# Side-chain swaps in a minibinder against ThiS

The target was the bacterial sulfur carrier protein ThiS.

Target sequence: MLRIVINGESREVREGTTVADLVAQLGLRREHVAVELDREIVPRAEHEARVLQDGSTLEIVTFVGGG

Starting binder: SPRETAESGLRELGFSEEERAALRRSVEERLREVERLLREEGGERAARRSAREFLSVLARIIFARARDERGEELALTVIFAMLRMLLQ

Computed backbone of the complex, before any changes:
């Protein structure tokens, strides 16, 4: 398990979890999210390839008020 | 600077000077609320939540102007620049 910080709050995820996996685990739609990982914007085309690391920090902003 | 980055991106996305001024005023108003919350004991969590809820509303407006991949990149840049303005 990795420990990451999402929007200022700690969470644990499995090793090998991608940004896309995380977005899905949070119940969010790919079309409705903006993601920044460790101060780097992750374009939606890169979500499936970007693997999380232990201690990663993420800022996730949604476009729809379902958050 | 996050402020210059957001302004440039909004301009390239086609927001008028009047629209950008209105957005700037809205960000400044939210920043005052965020700063007020940060002065309260234990207020960082509430301040971050306030900033995110605000940006969630604005993101829809900003992304509505994104017409292609470049527009999407600009919108992302603006959103996170505004987040930096609100949360450092």
């Amino acid at each position: 398990m990795l420990r990451i910080v999402i929007n200022g709050e700690s969470r644990e995820v499995r090793e090998g979890t991608t940004v896309a996996d995380l977005v899905a685990q949070l119940g969010l739609r790919r079309e409705h999210v903006a993601v920044e990982l460790d101060r780097e914007i992750v374009p939606r085309a890169e979500h499936e390839a970007r693997v999380l690391q232990d201690g990663s920090t993420l800022e996730i902003v949604t476009f729809v008020g379902g958050g | 600077s996050p402020r210059e980055t957001a302004e440039s991106g909004l301009r390239e996305l086609g927001f008028s000077e009047e629209e950008r001024a209105a957005l700037r005023r809205s960000v400044e108003e939210r920043l005052r609320e965020v700063e007020r919350l940060l002065r309260e004991e234990g207020g960082e969590r509430a301040a971050r939540r306030s900033a995110r809820e605000f940006l969630s509303v604005l993101a829809r407006i900003i992304f509505a102007r994104a017409r292609d991949e470049r527009g999407e990149e600009l919108a992302l840049t603006v959103i996170f620049a505004m987040l930096r303005m609100l949360l450092q």

All structures here were computed, so every effect on binding is a prediction and not a measurement.

## Helices 3 and 4 along the target's sheet and loops

Round 1 tried L76R in binder helix 4, where leucine lay against target Ala34 and Ile41. The calculation was indifferent, and the starting design remained the running best. Arginine kept both contacts, probably through its aliphatic stem, while bringing its positive charge near target Arg44.

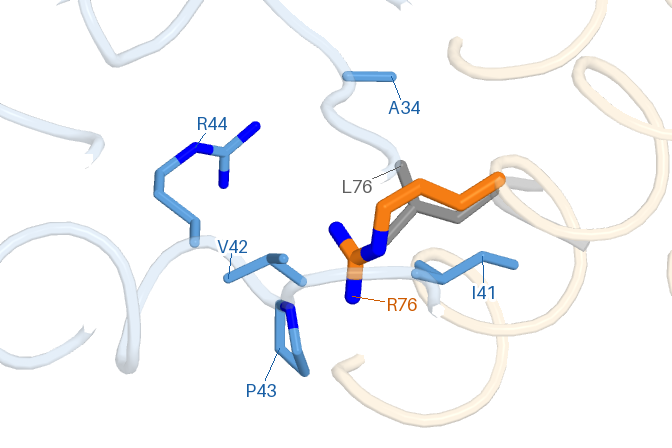
L76R beside target Ala34, Ile41 and Arg44, with the old side chain gray, the new one orange and target residues blue. The close-ups each come from a single predicted structure, whose polar contacts are dashed; the text follows the consensus of the predictions, so the two can differ.

Round 2 made F63M in helix 3, where the binder's phenylalanine met the target's own Phe63, a loop residue. The calculation strongly favored the swap, which entered the running best. Methionine touched the same target ring, so the contacts alone did not explain the gain. A flexible side chain may have fitted there more easily than a rigid ring.

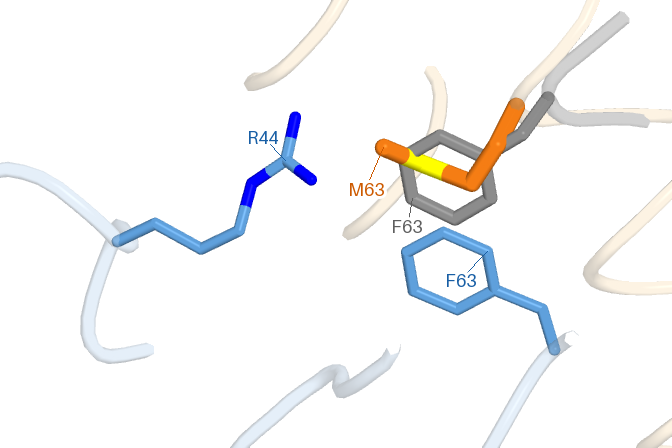
Binder swap F63M with target Arg44 and Phe63.

In round 3, L55F enlarged a helix 3 leucine that rested on Val61 in a target strand. It was strongly disfavored and was dropped. The binder could no longer be placed reliably on the target, perhaps because the ring needed more room than the site offered.

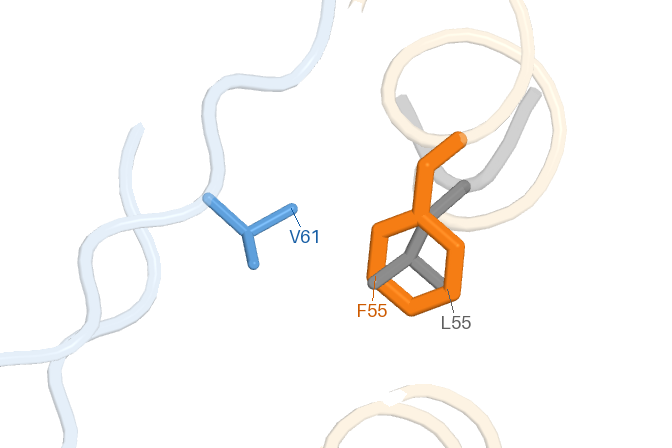
L55F with target Val61.

Round 4 paired R52L and A59I in helix 3. Binder Arg52 had hydrogen-bonded to target Asn7 and formed a salt bridge with Glu59, while binder Ala59 touched target Phe63. The pair was disfavored and set aside. Both new side chains kept some packing, but leucine could not make arginine's polar bonds. That loss may have mattered, although binder Arg48 picked up target Glu59 and the bulkier isoleucine could also have contributed.

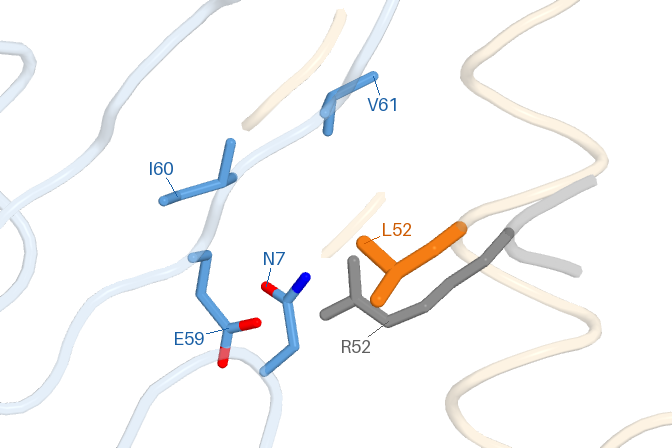
R52L with target Asn7, Glu59, Ile60 and Val61.

Round 5 used M63Y to replace the binder methionine lying against target Phe63. The calculation disfavored it, so methionine stayed. Tyrosine kept that contact and added a hydrogen bond to target Arg44, but binder Arg60 came away from target Phe63. Both aromatic residues had now trailed methionine, suggesting that fit counted for more than an extra hydrogen bond.

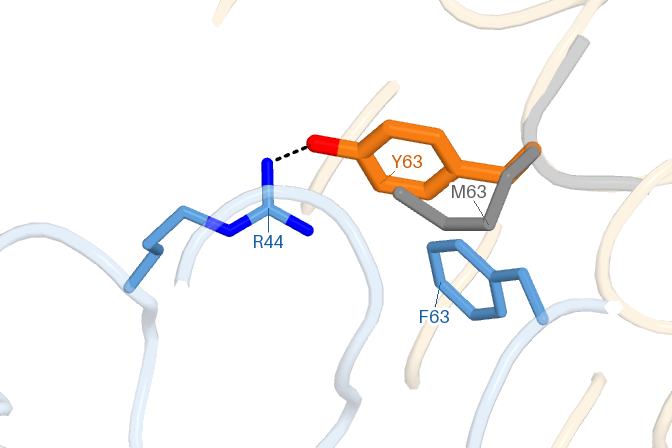
M63Y with target Arg44 and Phe63.

Round 6 combined F80N and R84H in helix 4. Binder Phe80 had covered target Ala34, Val35, Glu36, Ile41, Glu59 and Val61, while binder Arg84 paired with target Glu36 and leaned on Arg39. The combination was heavily disfavored and discarded. No dependable model of the complex emerged. Replacing a broad nonpolar ring with a small amide was a plausible cause, though the two effects could not be separated.

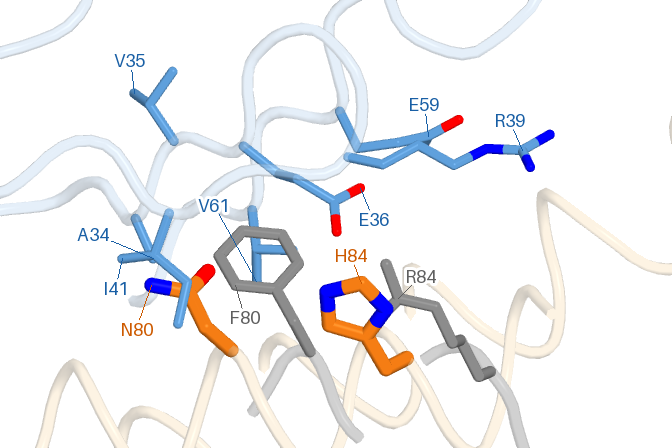
F80N and R84H with target residues including Ala34, Glu36, Arg39 and Val61.

In round 7, R60M replaced the helix 3 arginine resting on target Phe63, and F80Y added a hydroxyl to the binder ring covering the target's sheet. This was disfavored, leaving the running best unchanged. The binder shifted: its Tyr80 touched target Ala34, Ile41 and Pro43 and hydrogen-bonded to the Arg44 backbone, while its Met60 only grazed target Phe63 and Gly65. Binder Glu72 lost its salt bridge to target Arg44. The hydroxyl's need for a polar partner may have driven the rearrangement.

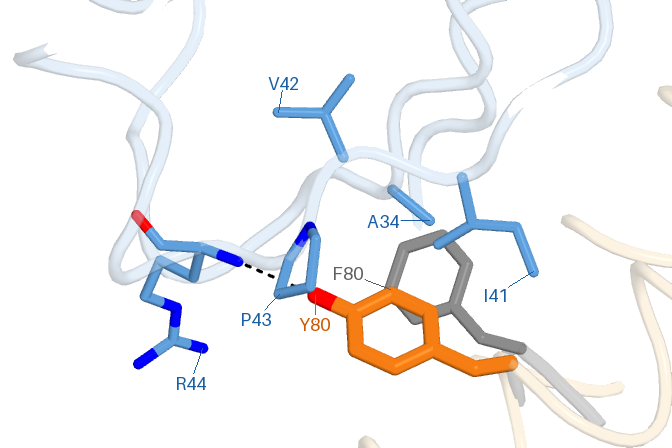
F80Y with the old binder overlaid on the new pose, near target Ala34, Ile41, Pro43 and Arg44.

## The charged rim and the sheet face

Round 8 tried Q88E at the binder's C terminus, where glutamine had no lasting contact with the target. The calculation showed no real preference, and the swap was not kept. Glutamate formed a salt bridge with target Arg39, but an ion pair on a mobile chain end may barely repay the cost of holding it in place.

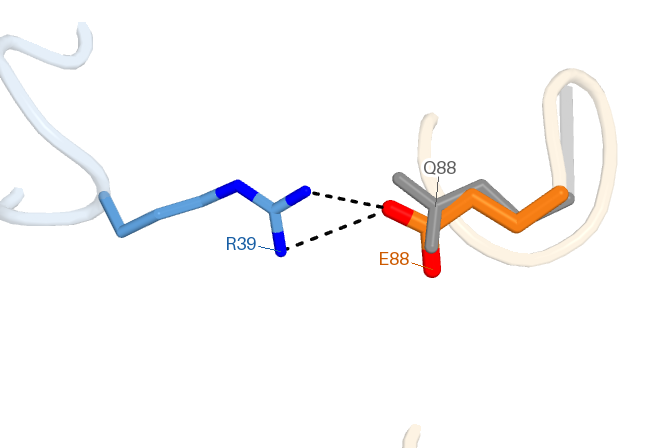
Q88E with target Arg39.

Round 9 brought R52K and E72Q together. Binder Arg52 had engaged target Asn7 and Glu59, and binder Glu72, in helix 4, held target Arg44 by a salt bridge and a backbone hydrogen bond. The calculation strongly disfavored the pair, and neither was retained. Lysine preserved the polar bonds to target Asn7 and Glu59 and also reached Ile60 and Val61, whereas glutamine made no stable contact. That pointed to the lost glutamate as the likelier cause, without isolating it.

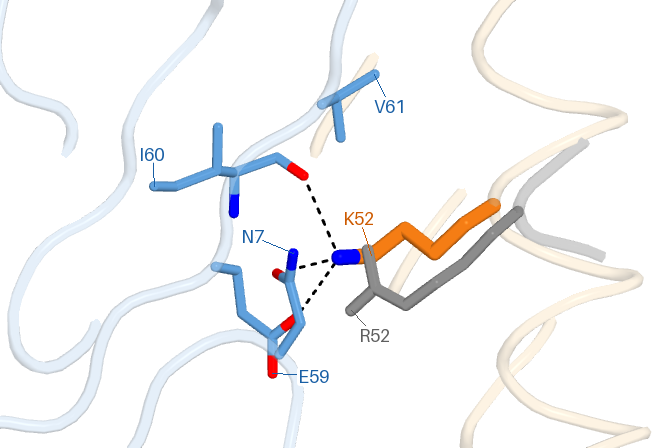
R52K with target Asn7, Glu59, Ile60 and Val61.

Round 10 tested F80L alone, shrinking the binder side chain that stretched from target Ala34 across to Val61. It was strongly disfavored, so phenylalanine stayed. Leucine still touched target Ala34, Val35, Glu36 and Ile41 but no longer reached Glu59 or Val61. Being hydrophobic was apparently not enough without the breadth to span both strands.

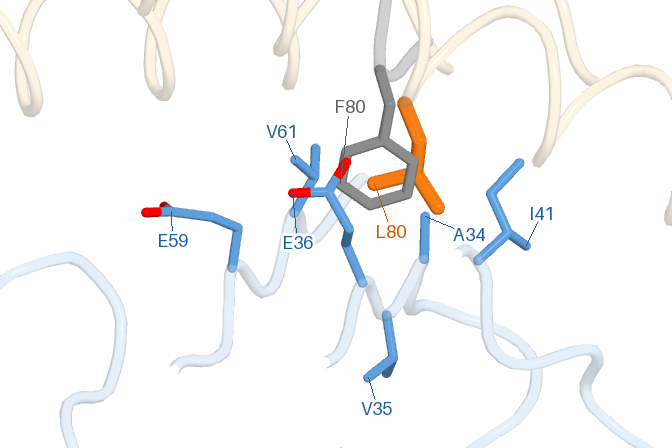
F80L with target Ala34, Val35, Glu36, Ile41, Glu59 and Val61.

## Around the target's C-terminal loop and Glu36

Round 11 made L58A and R60S in helix 3. Binder Leu58 had no regular target partner, and binder Arg60 lay on target Phe63. The pair was favored by the calculation and joined the running best. Serine sat against target Val64 and hydrogen-bonded to its backbone, while alanine remained out of contact. Elsewhere, binder Arg48 gained a salt bridge to target Glu59, and binder Leu55 left target Val61. Smaller side chains may have let the helix settle differently, but neither swap could be credited alone.

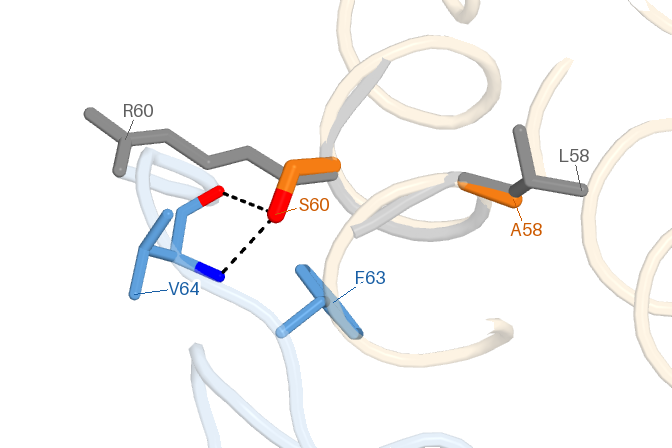
R60S and L58A with target Phe63 and Val64.

In round 12, R84I removed the binder arginine that paired with target Glu36 and sat near the like-charged Arg39. The calculation disfavored it, and arginine was retained. Isoleucine found no consistent partner, although binder Phe80 regained a contact with target Ile41. Losing a positive charge near target Glu36 probably outweighed any relief from repulsion.

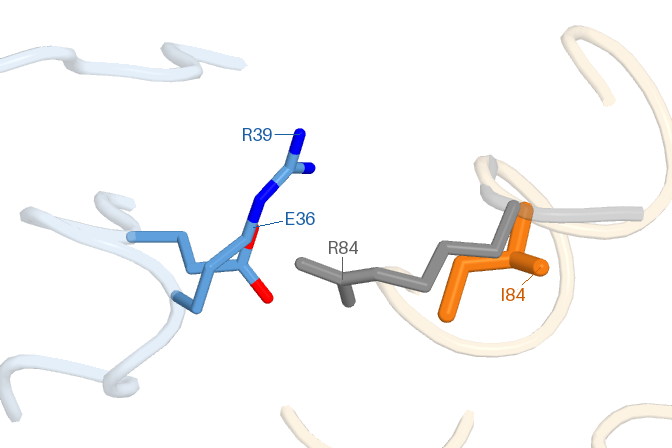
R84I with target Glu36 and Arg39.

Round 13 joined S8A, at a helix 1 position with no sustained target contact, to S60G, which removed the serine bonded to target Val64. The outcome was neutral, and both serines stayed. Alanine did not engage the target, and glycine only brushed its Phe63 and Val64. Unless the swaps offset each other, the serine's hydrogen bond seemed to be worth little.

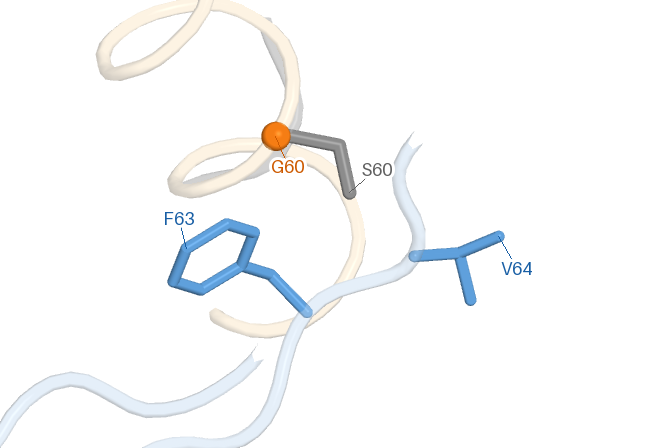
S60G with target Phe63 and Val64.

## The target's Ile41 to Arg44 stretch and its surroundings

Round 14 reversed a charge in helix 4 with E73R, where glutamate had made no persistent contact with the target. The calculation favored this swap, and it was carried forward. Arginine lay across target Ile41 and Pro43, and binder Glu72 also gained contact with that proline. The added packing likely helped, even though binder Glu69 now sat near the similarly charged target Glu46.

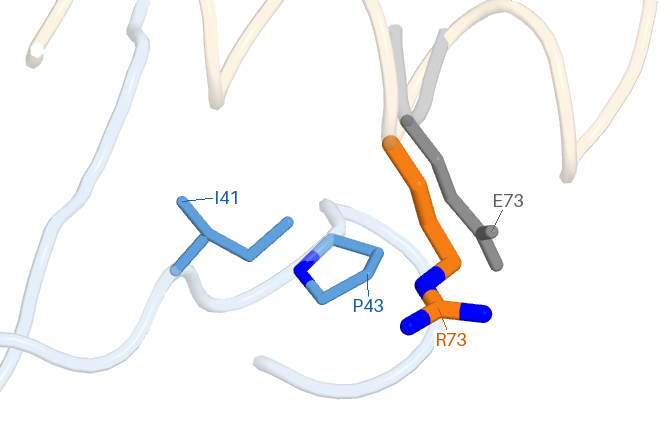
E73R with target Ile41 and Pro43.

Round 15 tried S60G by itself, again removing the binder serine that touched target Val64 and bonded to its backbone. It was neither favored nor disfavored, and the running best stood. Glycine made only glancing contact with the loop. The gain in round 11 therefore probably owed more to removing binder Arg60, or to L58A, than to the serine's hydrogen bond.

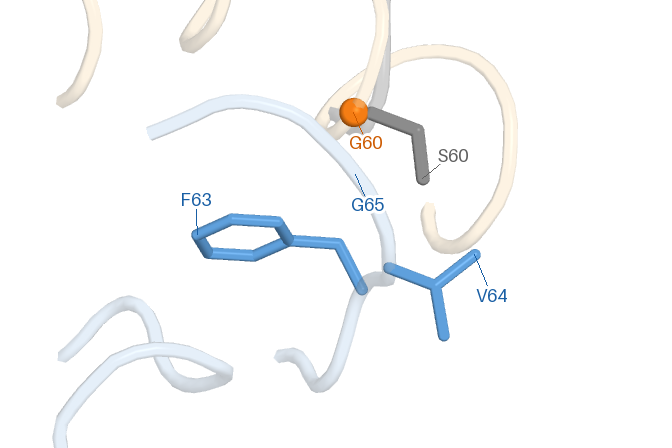
S60G with target Phe63, Val64 and Gly65.

In round 16, F80H put a smaller, polar ring where binder Phe80 covered target Ala34, Val35, Glu36, Glu59 and Val61. The calculation disfavored it by a wide margin, and it was dropped. Histidine hydrogen-bonded to target Glu36 and the Arg39 backbone and touched Glu40 and Ile41, leaving most of the sheet patch behind. The polar bonds apparently could not replace the lost packing.

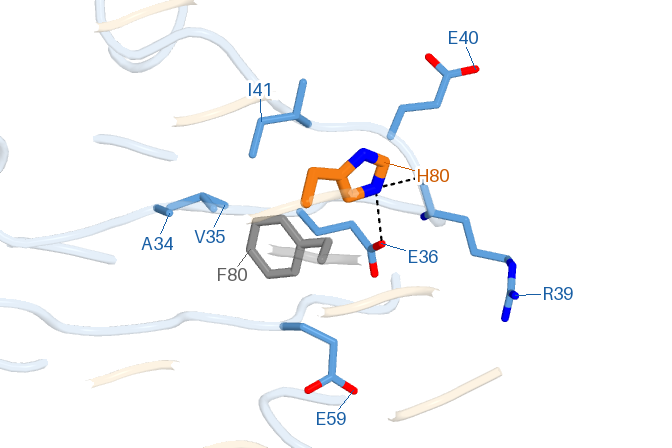
F80H with target residues including Ala34, Glu36, Arg39, Glu40 and Ile41.

Round 17 combined E72K and L76V. Binder Glu72 had touched target Pro43 and bonded to Arg44, while binder Leu76 covered target Ala34, Ile41 and Pro43. The pair was disfavored and not kept. Lysine had no settled contact, valine fell short of the proline, and binder Arg73 lost target Ile41. Repulsion from target Arg44 and thinner packing were both plausible causes.

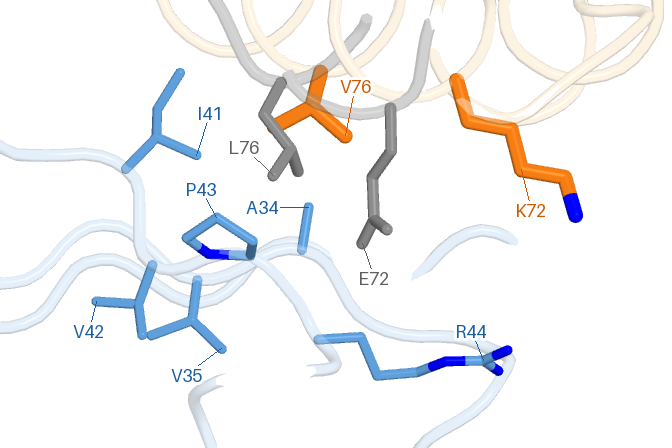
L76V and E72K with target Ala34, Ile41, Pro43 and Arg44.

Round 18 made E72Y and L76I, replacing the same binder glutamate at target Arg44 and the leucine over target Ala34, Ile41 and Pro43. These swaps were strongly disfavored, and the running best held. Tyrosine kept the glutamate's packing and backbone hydrogen bond but could not form its salt bridge. Isoleucine missed target Pro43, and binder Arg73 again lost target Ile41. The cost may have come from the missing charge, from a beta-branched residue in the helix, or from both.

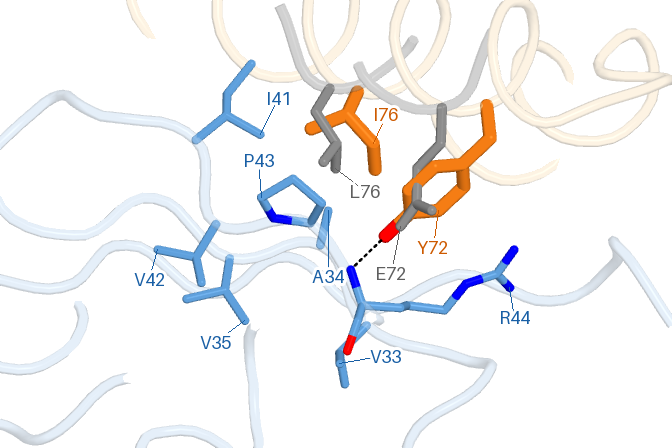
E72Y and L76I with target Ala34, Ile41, Pro43 and Arg44.

Round 19 tried R84K on the binder arginine paired with target Glu36 near Arg39. The calculation rated the two about equally, so arginine stayed. Lysine held no fixed contact, yet it avoided the penalty seen with isoleucine. A positive charge in this area may have mattered more than a particular salt bridge.

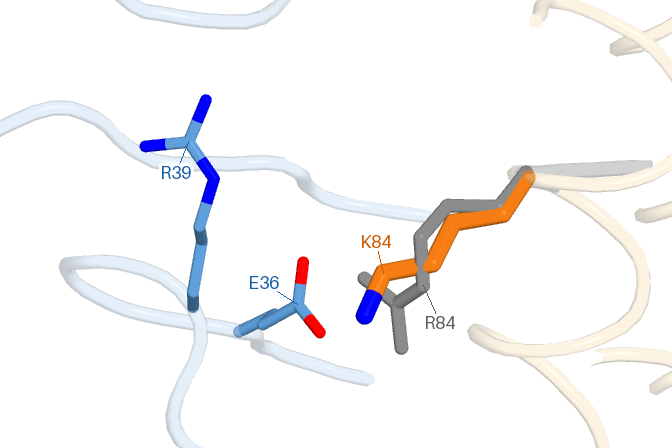
R84K with target Glu36 and Arg39.

## The interface as a whole

The overall best design carried L58A, R60S, F63M and E73R, and the calculation strongly favored it over the start. Its interface was modeled with confidence.

Final binder: SPRETAESGLRELGFSEEERAALRRSVEERLREVERLLREEGGERAARRSAREFLSVAASIIMARARDERGERLALTVIFAMLRMLLQ

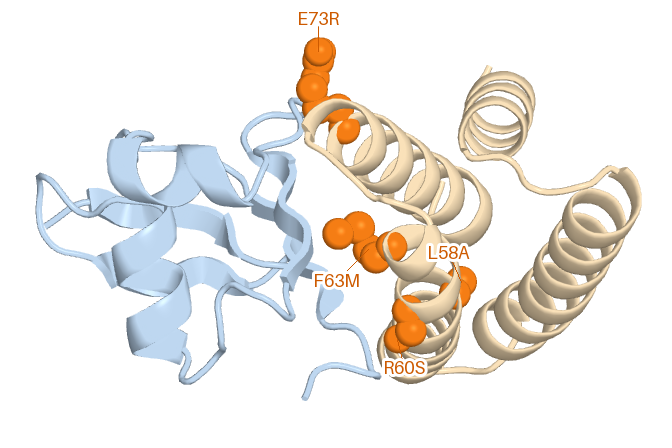
The final complex, with the target pale blue, the binder pale orange and side chains that differ from the start as orange spheres.

The predictions favored a broad nonpolar ring at binder position 80, spanning the target's sheet from Ala34 to Val61, with binder Leu76, Ile79 and Leu83 alongside. At the target's C-terminal loop they favored flexible methionine at binder position 63 and accepted serine or glycine at 60. They also favored the long side chain of binder Arg73 over target Ile41 and Pro43.

Around that core, the preferred design matched charges: binder Glu72 to target Arg44, binder Arg52 to target Glu59, and a positive residue at binder position 84 near target Glu36. The evidence for positions 52 and 72 came only from paired swaps. Binder Arg45 and Ser56 bonded to target Glu9 and Thr62, respectively, but were never varied.

The predictions argued against smaller or more polar residues at binder position 80, aromatic rings at 55 or 63, and loss of the charge at 84 and probably at 72. Extra hydrogen bonds did not appear to compensate for lost packing.